Interviewer: The target is a lanthionine synthetase LanC family protein from Streptomyces phaeochromogenes: MITGAPDDAETLAVGALEWLLKAARDVDDGLTWPNTLADDEFNPTLYNGTSGVLPALLDAWRYFADDRYADAALRGARSVADALDDWEDSGLYTGVAGMAVALQGVHRVLGDTAAGASAERALDVLRSRYDGAGWND

The starting design is a 76-residue minibinder: MTEEELKGFTAEELIDEAAAIVAEVKSNGSLTEEEFEEFLKEFEDIWDALQEKPKTIKYMAIFISYLMEMAKLLKK

Here is the predicted structure of the unmutated complex.
């Protein structure tokens, strides 16, 4: 009789995802998520911002096939990509490496060519920093 | 774990609890209906507790990913 337990989990997930989408902020033609709701600072990184949100949206799109989540992930990828050239930290958690991981995830899951190109651009930034020719820190 | 005890947890500790539940469900070959309902109730309580924390958006997103994983496991 009971088919409600999977539906209850799905209902909770949809509510949580609606909360997450409402926490997003419009920037130019993209979306960004701050570290906290009180924070006005845009953060593109895996640990403190938008790159950390994208995997949840991709998971949601895979599960529900609802374009809201794919659209949000694509817009989030745009804001992350726009920050690549100016973001000084190179690391996984708070830097360009983590942003590259998130962009590649969007490319892999959604097939989005622009996100793939942005992930490659992120790797080019990192390689430039390793080669030492343009290192400023 | 009680709802009151969860409210005393940090956001990181709440995420660790959600991850532990997912790991236990994955390692268990079969769940009774009562075990399943108990785990889902704890997920609801964790979500409620997270709502009361100084929110870090990434932890809420991570929780949502665990919740999605639970939803997949429950469809089996």
């Amino acid at each position: 009789m009971i088919t409600g337990a999977p539906d209850d989990a799905e209902t909770l997930a949809v509510g949580a995802l609606e909360w997450l989408l409402k926490a997003a902020r419009d920037v130019d033609d993209g979306l960004t998520w701050p570290n906290t709701l009180a924070d006005d600072e845009f953060n593109p990184t895996l640990y403190n911002g938008t790159s950390g949100v994208l995997p949840a949206l991709l998971d949601a799109w895979r599960y529900f096939a609802d374009d809201r989540y794919a659209d949000a992930a694509l817009r989030g990828a745009r804001s992350v990509a726009d920050a690549l050239d100016d973001w000084e930290d190179s690391g996984l958690y708070t830097g360009v490496a983590g942003m590259a991981v998130a962009l590649q995830g969007v490319h892999r899951v959604l097939g989005d060519t622009a996100a793939g190109a942005s992930a490659e651009r992120a790797l080019d930034v990192l390689r430039s920093r390793y080669d030492g020719a343009g290192w400023n820190d | 774990m009680t709802e009151e005890e969860l409210k005393g947890f940090t956001a990181e500790e709440l995420i660790d609890e959600a991850a532990a539940i997912v790991a236990e469900v994955k390692s268990n070959g079969s769940l009774t209906e009562e075990e399943f309902e108990e785990f889902l109730k704890e997920f609801e309580d964790i979500w409620d507790a997270l709502q009361e924390k100084p929110k870090t958006i990434k932890y809420m997103a991570i929780f949502i990913s665990y919740l999605m994983e639970m939803a997949k496991l429950l469809k089996k």

Designer: Every structure and every effect on binding described here is computed rather than measured.

Interviewer: How do the binder swaps M68F and K72Y, in helix 4, change binding?

Designer: They erode predicted binding. Phe68 keeps methionine's contacts with the target's Ala60, Tyr63 and Phe64 and adds Ala13, Leu17 and Asp59, while Tyr72 rests on target Tyr63 as lysine does. Binder Lys58 loses its hydrogen bond to the backbone of target Tyr47, but the contacts don't clearly explain the decline. The starting design stays as the template, the best so far.

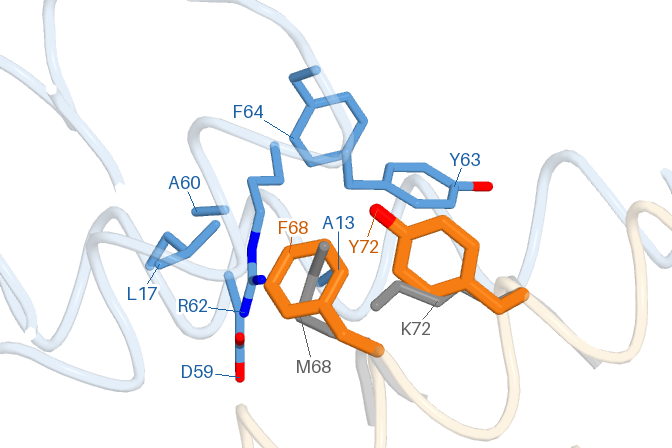
M68F and K72Y, with old side chains gray, new ones orange, and target residues including Ala60, Tyr63 and Phe64 blue. Each close-up shows one of several predicted models, with close polar atoms joined by dashes; the description keeps to bonds found in a majority of the models.

Interviewer: Is binding preserved, improved or reduced following E44P and K55L?

Designer: Reduced, in the prediction. Glu44 in helix 3 leans on target Leu12, and proline gives that up; binder Leu40 also leaves target Asp8. Loop position 55 only grazes the target either way. Proline may distort the helix, though this step doesn't isolate it.

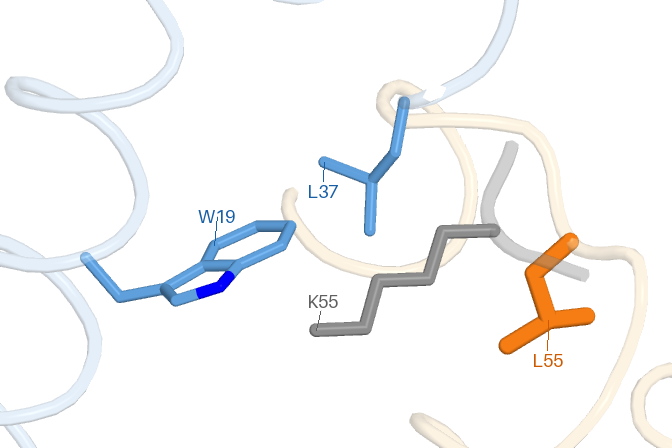
K55L near target Trp19 and Leu37.

Interviewer: Weaker or stronger: the binder with E33F and I57L?

Designer: Predicted to be far weaker. The template's Ile57, in helix 4, nestles against target Trp19 and the loop from Trp33 to Leu37, while Glu33 only brushes target Ile2. The variant can't be placed reliably on the target, so there are no new contacts to tell us which swap hurts.

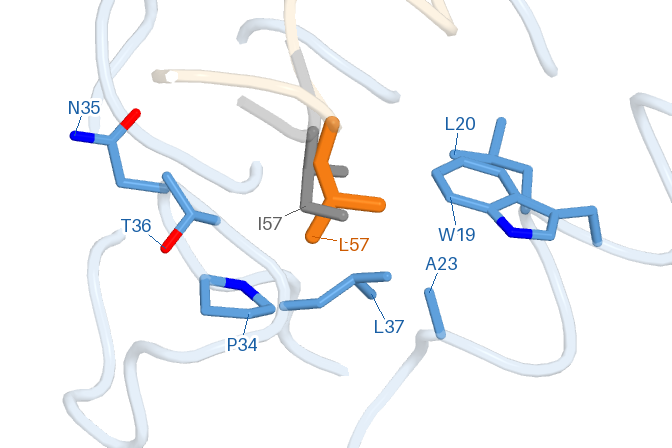
I57L beside target Trp19, Pro34 and Asn35.

Interviewer: Does the T56S and M68I variant bind less or more avidly than the template?

Designer: More avidly, as modelled. Position 56 skims target Asn35 and Thr36 with either residue. Ile68 keeps target Ala60 and Tyr63 and trades Phe64 for Asp59, so a compact branched side chain may suit that helix face. Binder Lys58 loses its hydrogen bond here too, suggesting it is dispensable. Both swaps enter the template.

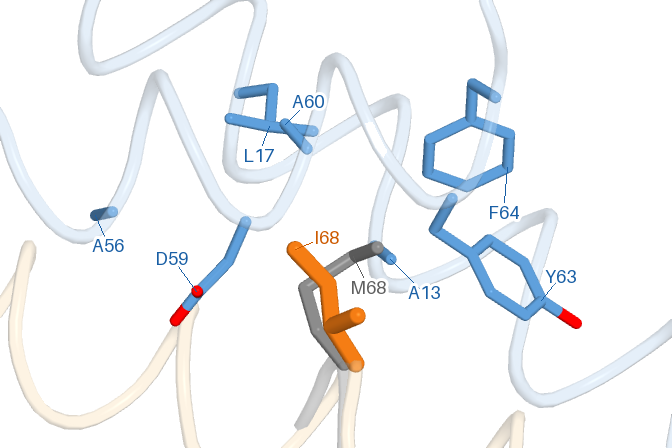
M68I against target Asp59, Ala60, Tyr63 and Phe64.

Interviewer: Imagine the template with only K41M and E44I changed. How would its affinity compare?

Designer: Expected affinity is roughly unchanged. Position 41 has no lasting hold on the target before or after, and Ile44 touches target Leu12 just as glutamate does. The extra hydrophobicity finds no new partner, and the template stays.

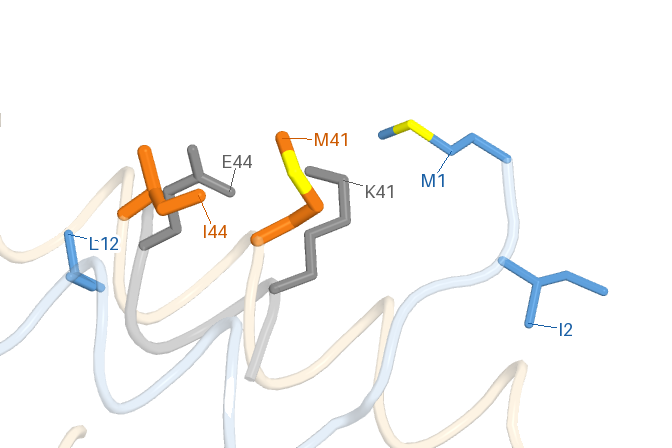
E44I and K41M with target Met1, Ile2 and Leu12.

Interviewer: Is the binder improved by I64Y and L67W?

Designer: It appears not; predicted binding worsens sharply. In helix 4, Ile64 fits against target Ala16, Leu17 and Leu20, and Leu67 against target Leu12 and Ala13. No dependable arrangement emerges for the variant. I infer that the helices lie too close there to accept both large rings.

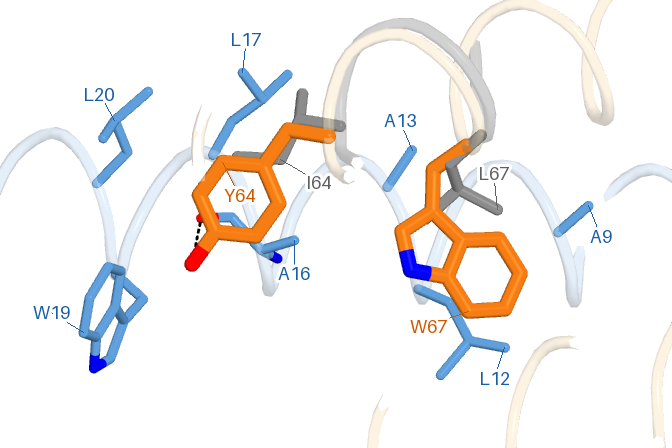
I64Y and L67W facing target Leu12, Ala13, Ala16 and Leu20.

Interviewer: Briefly, what do L40F and A61L do to binding?

Designer: They weaken it in the model. Phe40 adds target Leu12 to leucine's partners, Asp8 and Ala9, and Leu61 reaches target Leu20 as well as Val53. Binder Lys58 gains a hydrogen bond to target Tyr47, but Ile57 slips off target Thr36 and Leu37, and Ser65 loses its bond to target Asp59. The added bulk may shift helix 4.

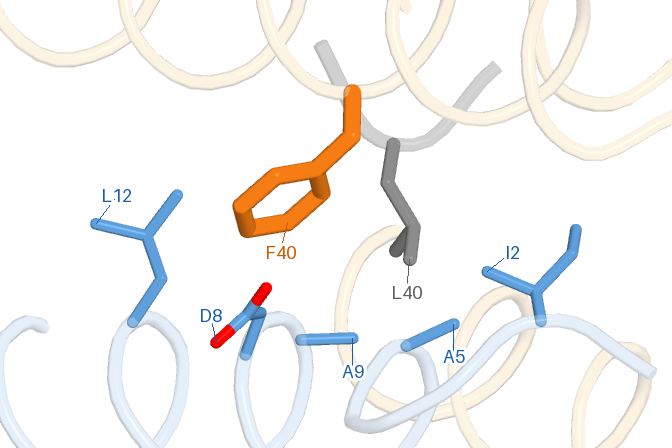
L40F over target Asp8, Ala9 and Leu12.

Interviewer: With F36M and S65R, is binding preserved, improved or reduced?

Designer: Improved, by the computation. Ser65 offers target Asp59 a hydrogen bond; arginine makes a salt bridge with it and lays its long side chain along target Pro55 and Ala56. Met36 covers target Ala5 like phenylalanine, and binder Ile57 picks up target Ala23. The charge pair is a plausible contributor, though the swaps arrive together. Both carry forward.

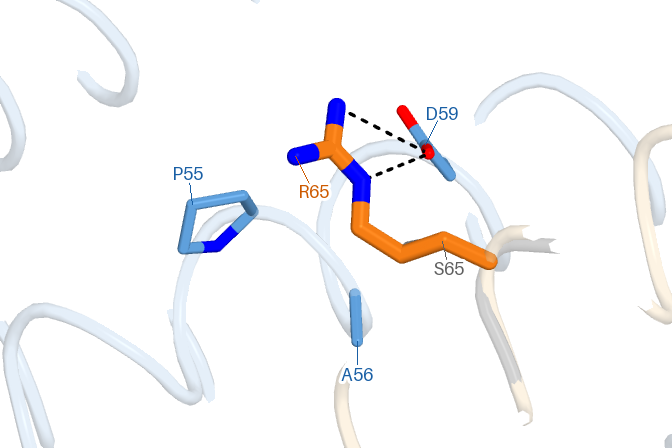
S65R beside target Pro55, Ala56 and Asp59.

Interviewer: Weaker or stronger with S56M and R65Y?

Designer: Weaker, the prediction says. Met56 settles on target Thr36, where serine hardly engages the target. But Tyr65 only grazes target Asp59, giving up the salt bridge and arginine's packing, and binder Ile57 loses target Ala23. A neutral ring seems a poor partner for that acidic spot.

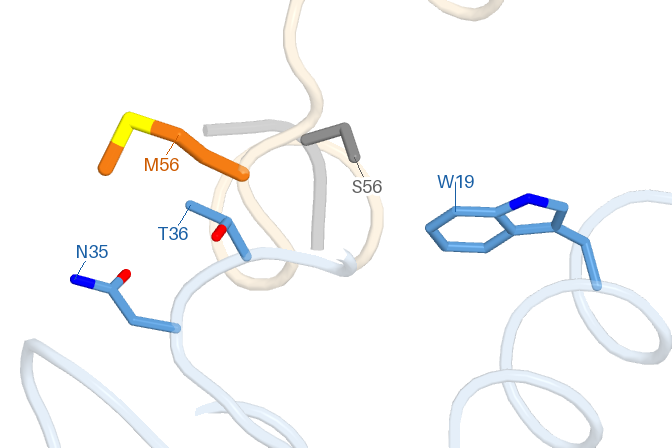
S56M near target Trp19, Asn35 and Thr36.

Interviewer: The next step combines E37Q, A71I and K75R. Does it bind less or more avidly?

Designer: More avidly, as predicted. In helix 3, Glu37 has no stable contact, whereas Gln37 touches target Ala5 and hydrogen-bonds to Asp8. In helix 4, Ile71 adds target Glu10 to alanine's partners, Ala9 and Tyr63. Arg75 keeps lysine's salt bridge with target Glu10, and also pairs with Asp7, rests on Pro6 and hydrogen-bonds to Tyr63. Binder Glu33 gains a bond to the backbone of target Ala5. This acidic stretch plausibly welcomes less negative charge and arginine's broad charged tip. All three swaps join the template and share the credit.

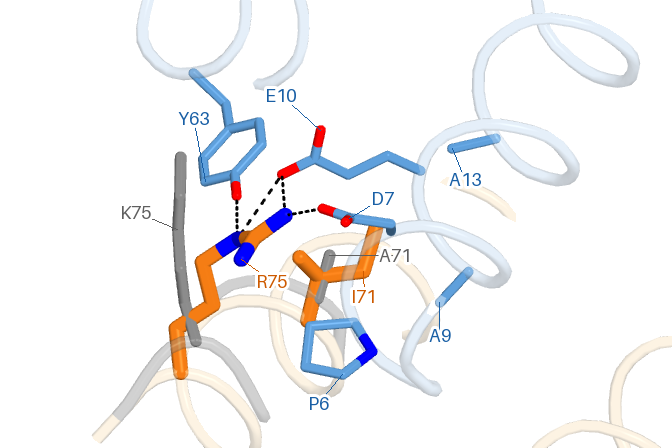
K75R and A71I among target Pro6, Asp7, Glu10 and Tyr63.

Interviewer: Suppose only E38D, L40Y and I57P differ from this template. How does affinity compare?

Designer: Modelled affinity is comparable. Position 38 stays out of the interface. Tyr40 adds hydrogen bonds to the backbone of target Asp8 and Ala9, but the binder's Glu33 and Gln37 lose theirs. Pro57 drops target Ala23, Asn35 and Leu37, while binder Lys55 picks up target Trp19 and Leu37. Gains and losses may cancel, and the template stands.

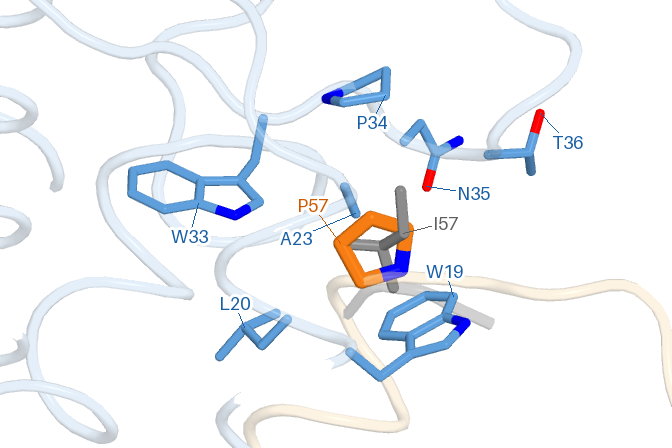
I57P against target Trp19, Trp33 and Pro34.

Interviewer: Do R65F and L67A improve the binder?

Designer: Apparently not; computed binding is much worse. Phe65 scarcely reaches target Asp59, so the salt bridge goes, and Ala67 keeps target Ala13 but loses Leu12. The binder's Phe43 and Phe63 move onto that leucine, seemingly without making up for it. Either swap, or both, could be responsible.

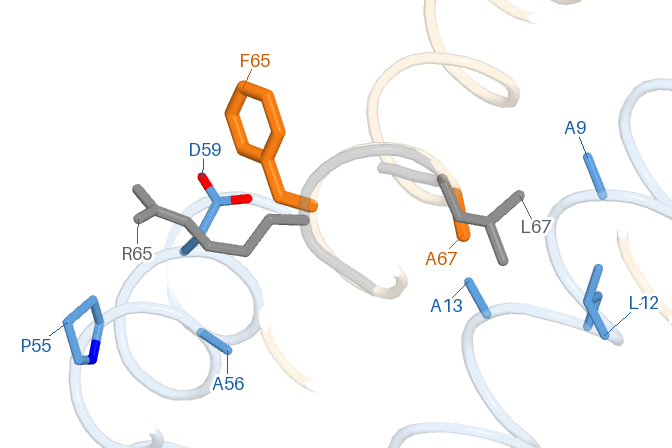
R65F and L67A with target Leu12, Ala13 and Asp59.

Interviewer: How is binding changed by K55A, I57P and K58E?

Designer: They leave predicted binding about as is. Pro57 retains only target Trp33 and Pro34. Ala55 moves from target Thr36 to Trp19 and bonds backbone to backbone with Leu37, while Glu58 leaves target Tyr47 for Asn48 and Gly52. These target loops seem to accept several arrangements. None of the swaps is kept.

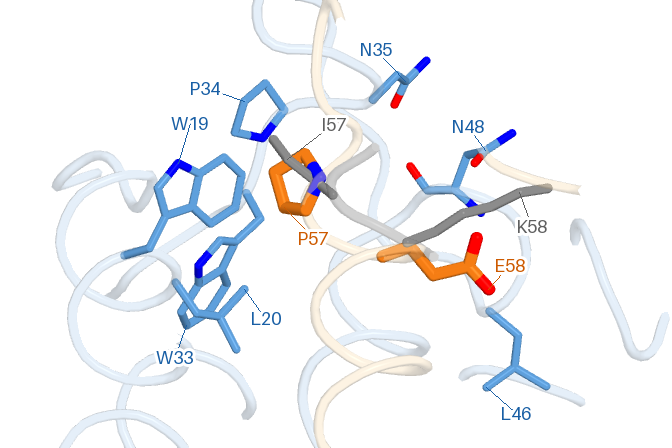
I57P and K58E near target Trp33, Pro34 and Asn48.

Interviewer: Is binding preserved, improved or reduced after E33D, L40Y and I57P?

Designer: Preserved, in the model. Asp33 shifts from target Gly4 and Ala5 to Met1 and Ile2, and Tyr40 bonds to the backbone of target Ala9, while the binder's Met36 and Gln37 disengage. Pro57 again covers less than isoleucine, with new contacts from binder Lys55 and Ser56 perhaps compensating. The template is unchanged.

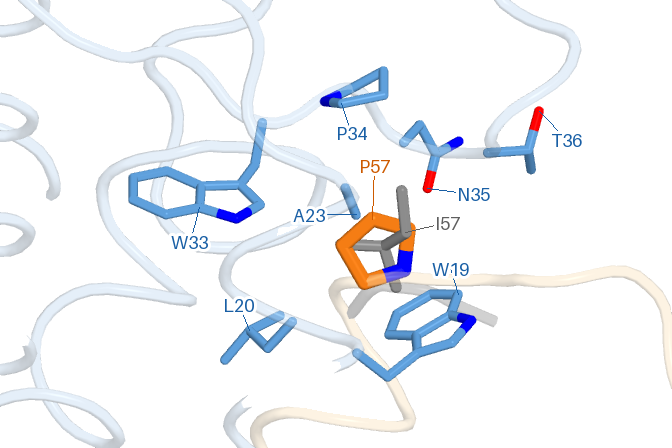
I57P beside target Trp19, Trp33 and Thr36.

Interviewer: Weaker or stronger: L67D with R75Y?

Designer: Much weaker, as computed. Asp67 still meets target Leu12 and Ala13, even bonding to the latter's backbone, but burying a charge on that nonpolar patch is probably costly. Tyr75 lies on target Ala5 and Pro6 and forfeits the salt bridges with Asp7 and Glu10. Binder helix 3 also rearranges around target Ala5.

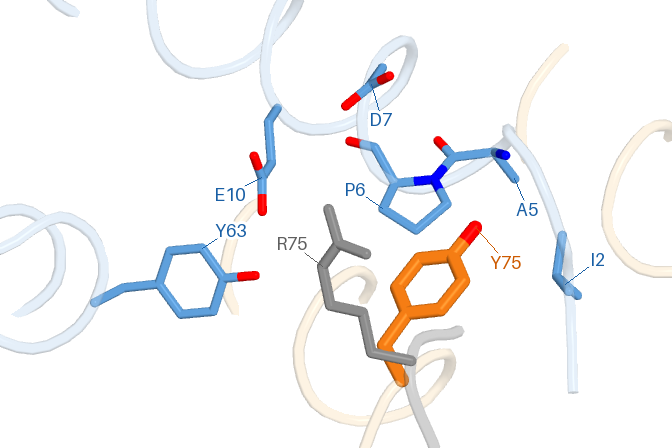
R75Y near target Ala5, Pro6, Asp7 and Glu10.

Interviewer: Would a variant with E33D, L40Y and K55A bind less or more avidly?

Designer: About equally avidly, by prediction. Tyr40 extends to target Leu12, but Asp33 lets go of target Gly4 and Ala5, and Ala55 merely brushes target Thr36. Binder Gln37 also loses its bond to target Asp8. These peripheral contacts look expendable, though nothing here displaces the template.

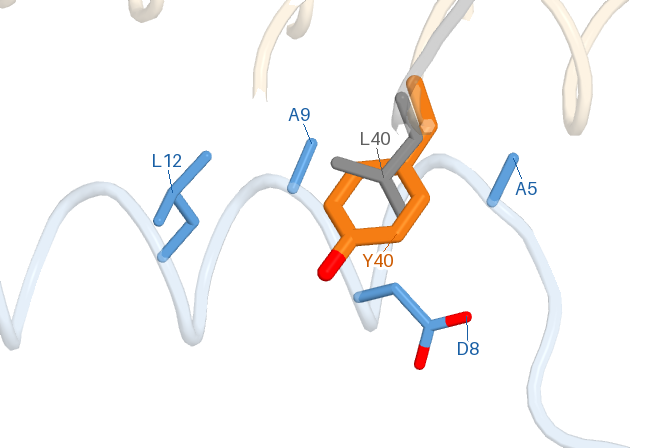
L40Y over target Asp8, Ala9 and Leu12.

Interviewer: Picture the template with just K58R and R75T. Where does its affinity land?

Designer: Lower, in the model. Arg58 stays on target Tyr47 and adds a hydrogen bond to its backbone. Thr75 keeps target Pro6 but loses the links to Asp7, Glu10 and Tyr63. I suspect it lacks the reach and charge this site favors.

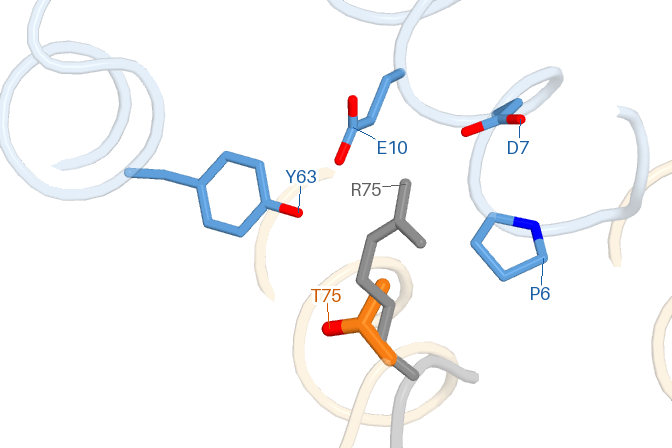
R75T with target Pro6, Asp7, Glu10 and Tyr63.

Interviewer: Is the binder improved by F43Y and K58R?

Designer: It appears not; predicted binding hardly changes. Position 43 only skims target Leu12 with either ring, and Arg58 again bonds to the backbone of target Tyr47. Since K58R is tolerated here, the previous step's decline more likely comes from R75T.

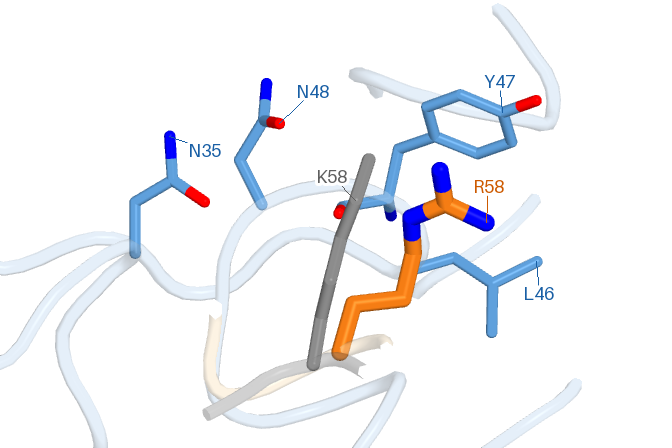
K58R beside target Tyr47 and Asn48.

Interviewer: What do I57N and K58T do to binding?

Designer: They leave modelled binding much the same. Asn57 sheds most of isoleucine's packing, but keeps target Trp33 and hydrogen-bonds to the backbone of Pro34 and Asn35. Thr58 bonds to the backbone of target Tyr47 and spreads onto Asn48, Gly49 and Gly52. Polar contacts can apparently stand in for nonpolar ones here. The template stays.

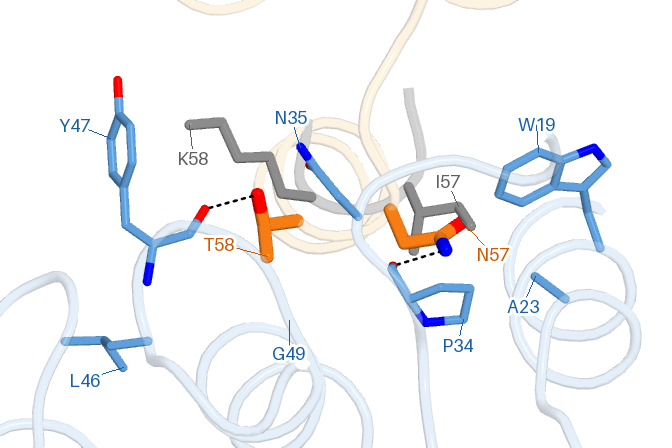
I57N and K58T among target Pro34, Asn35, Tyr47 and Gly49.

Interviewer: Which design comes out best overall?

Designer: The one carrying F36M, E37Q, T56S, S65R, M68I, A71I and K75R. It is predicted to bind far better than the start, with a confidently modelled interface: MTEEELKGFTAEELIDEAAAIVAEVKSNGSLTEEEMQEFLKEFEDIWDALQEKPKSIKYMAIFIRYLIEMIKLLRK

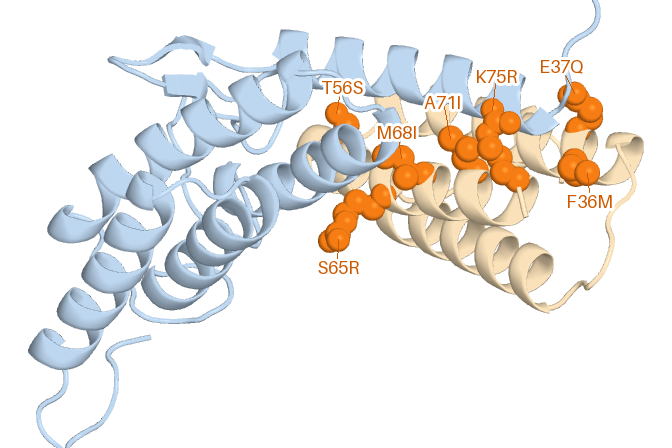
The whole final complex, with the target pale blue, the binder pale orange and side chains that differ from the start as orange spheres.

Interviewer: So what does this target want from a binder?

Designer: The predictions favor a snug nonpolar core flanked by positive charges, although grouped swaps make each position's role an inference. Binder Trp47, Met60, Ile64 and Leu67 cover the target helix from Leu12 to Leu20, small Ala61 meets target Val53, and isoleucines at 68 and 71 lie against target Tyr63. Arginine is favored at binder position 65, for target Asp59, and at 75, for target Asp7 and Glu10. Binder positions 55, 57 and 58 accept varied side chains when other contacts compensate, though the variant pairing I57L with E33F fares very poorly.

The predictions argue against replacing either arginine with a neutral residue, shrinking or charging binder Leu67, putting proline at 44 in helix 3, and crowding positions 61, 64, 67 and 68 with larger side chains.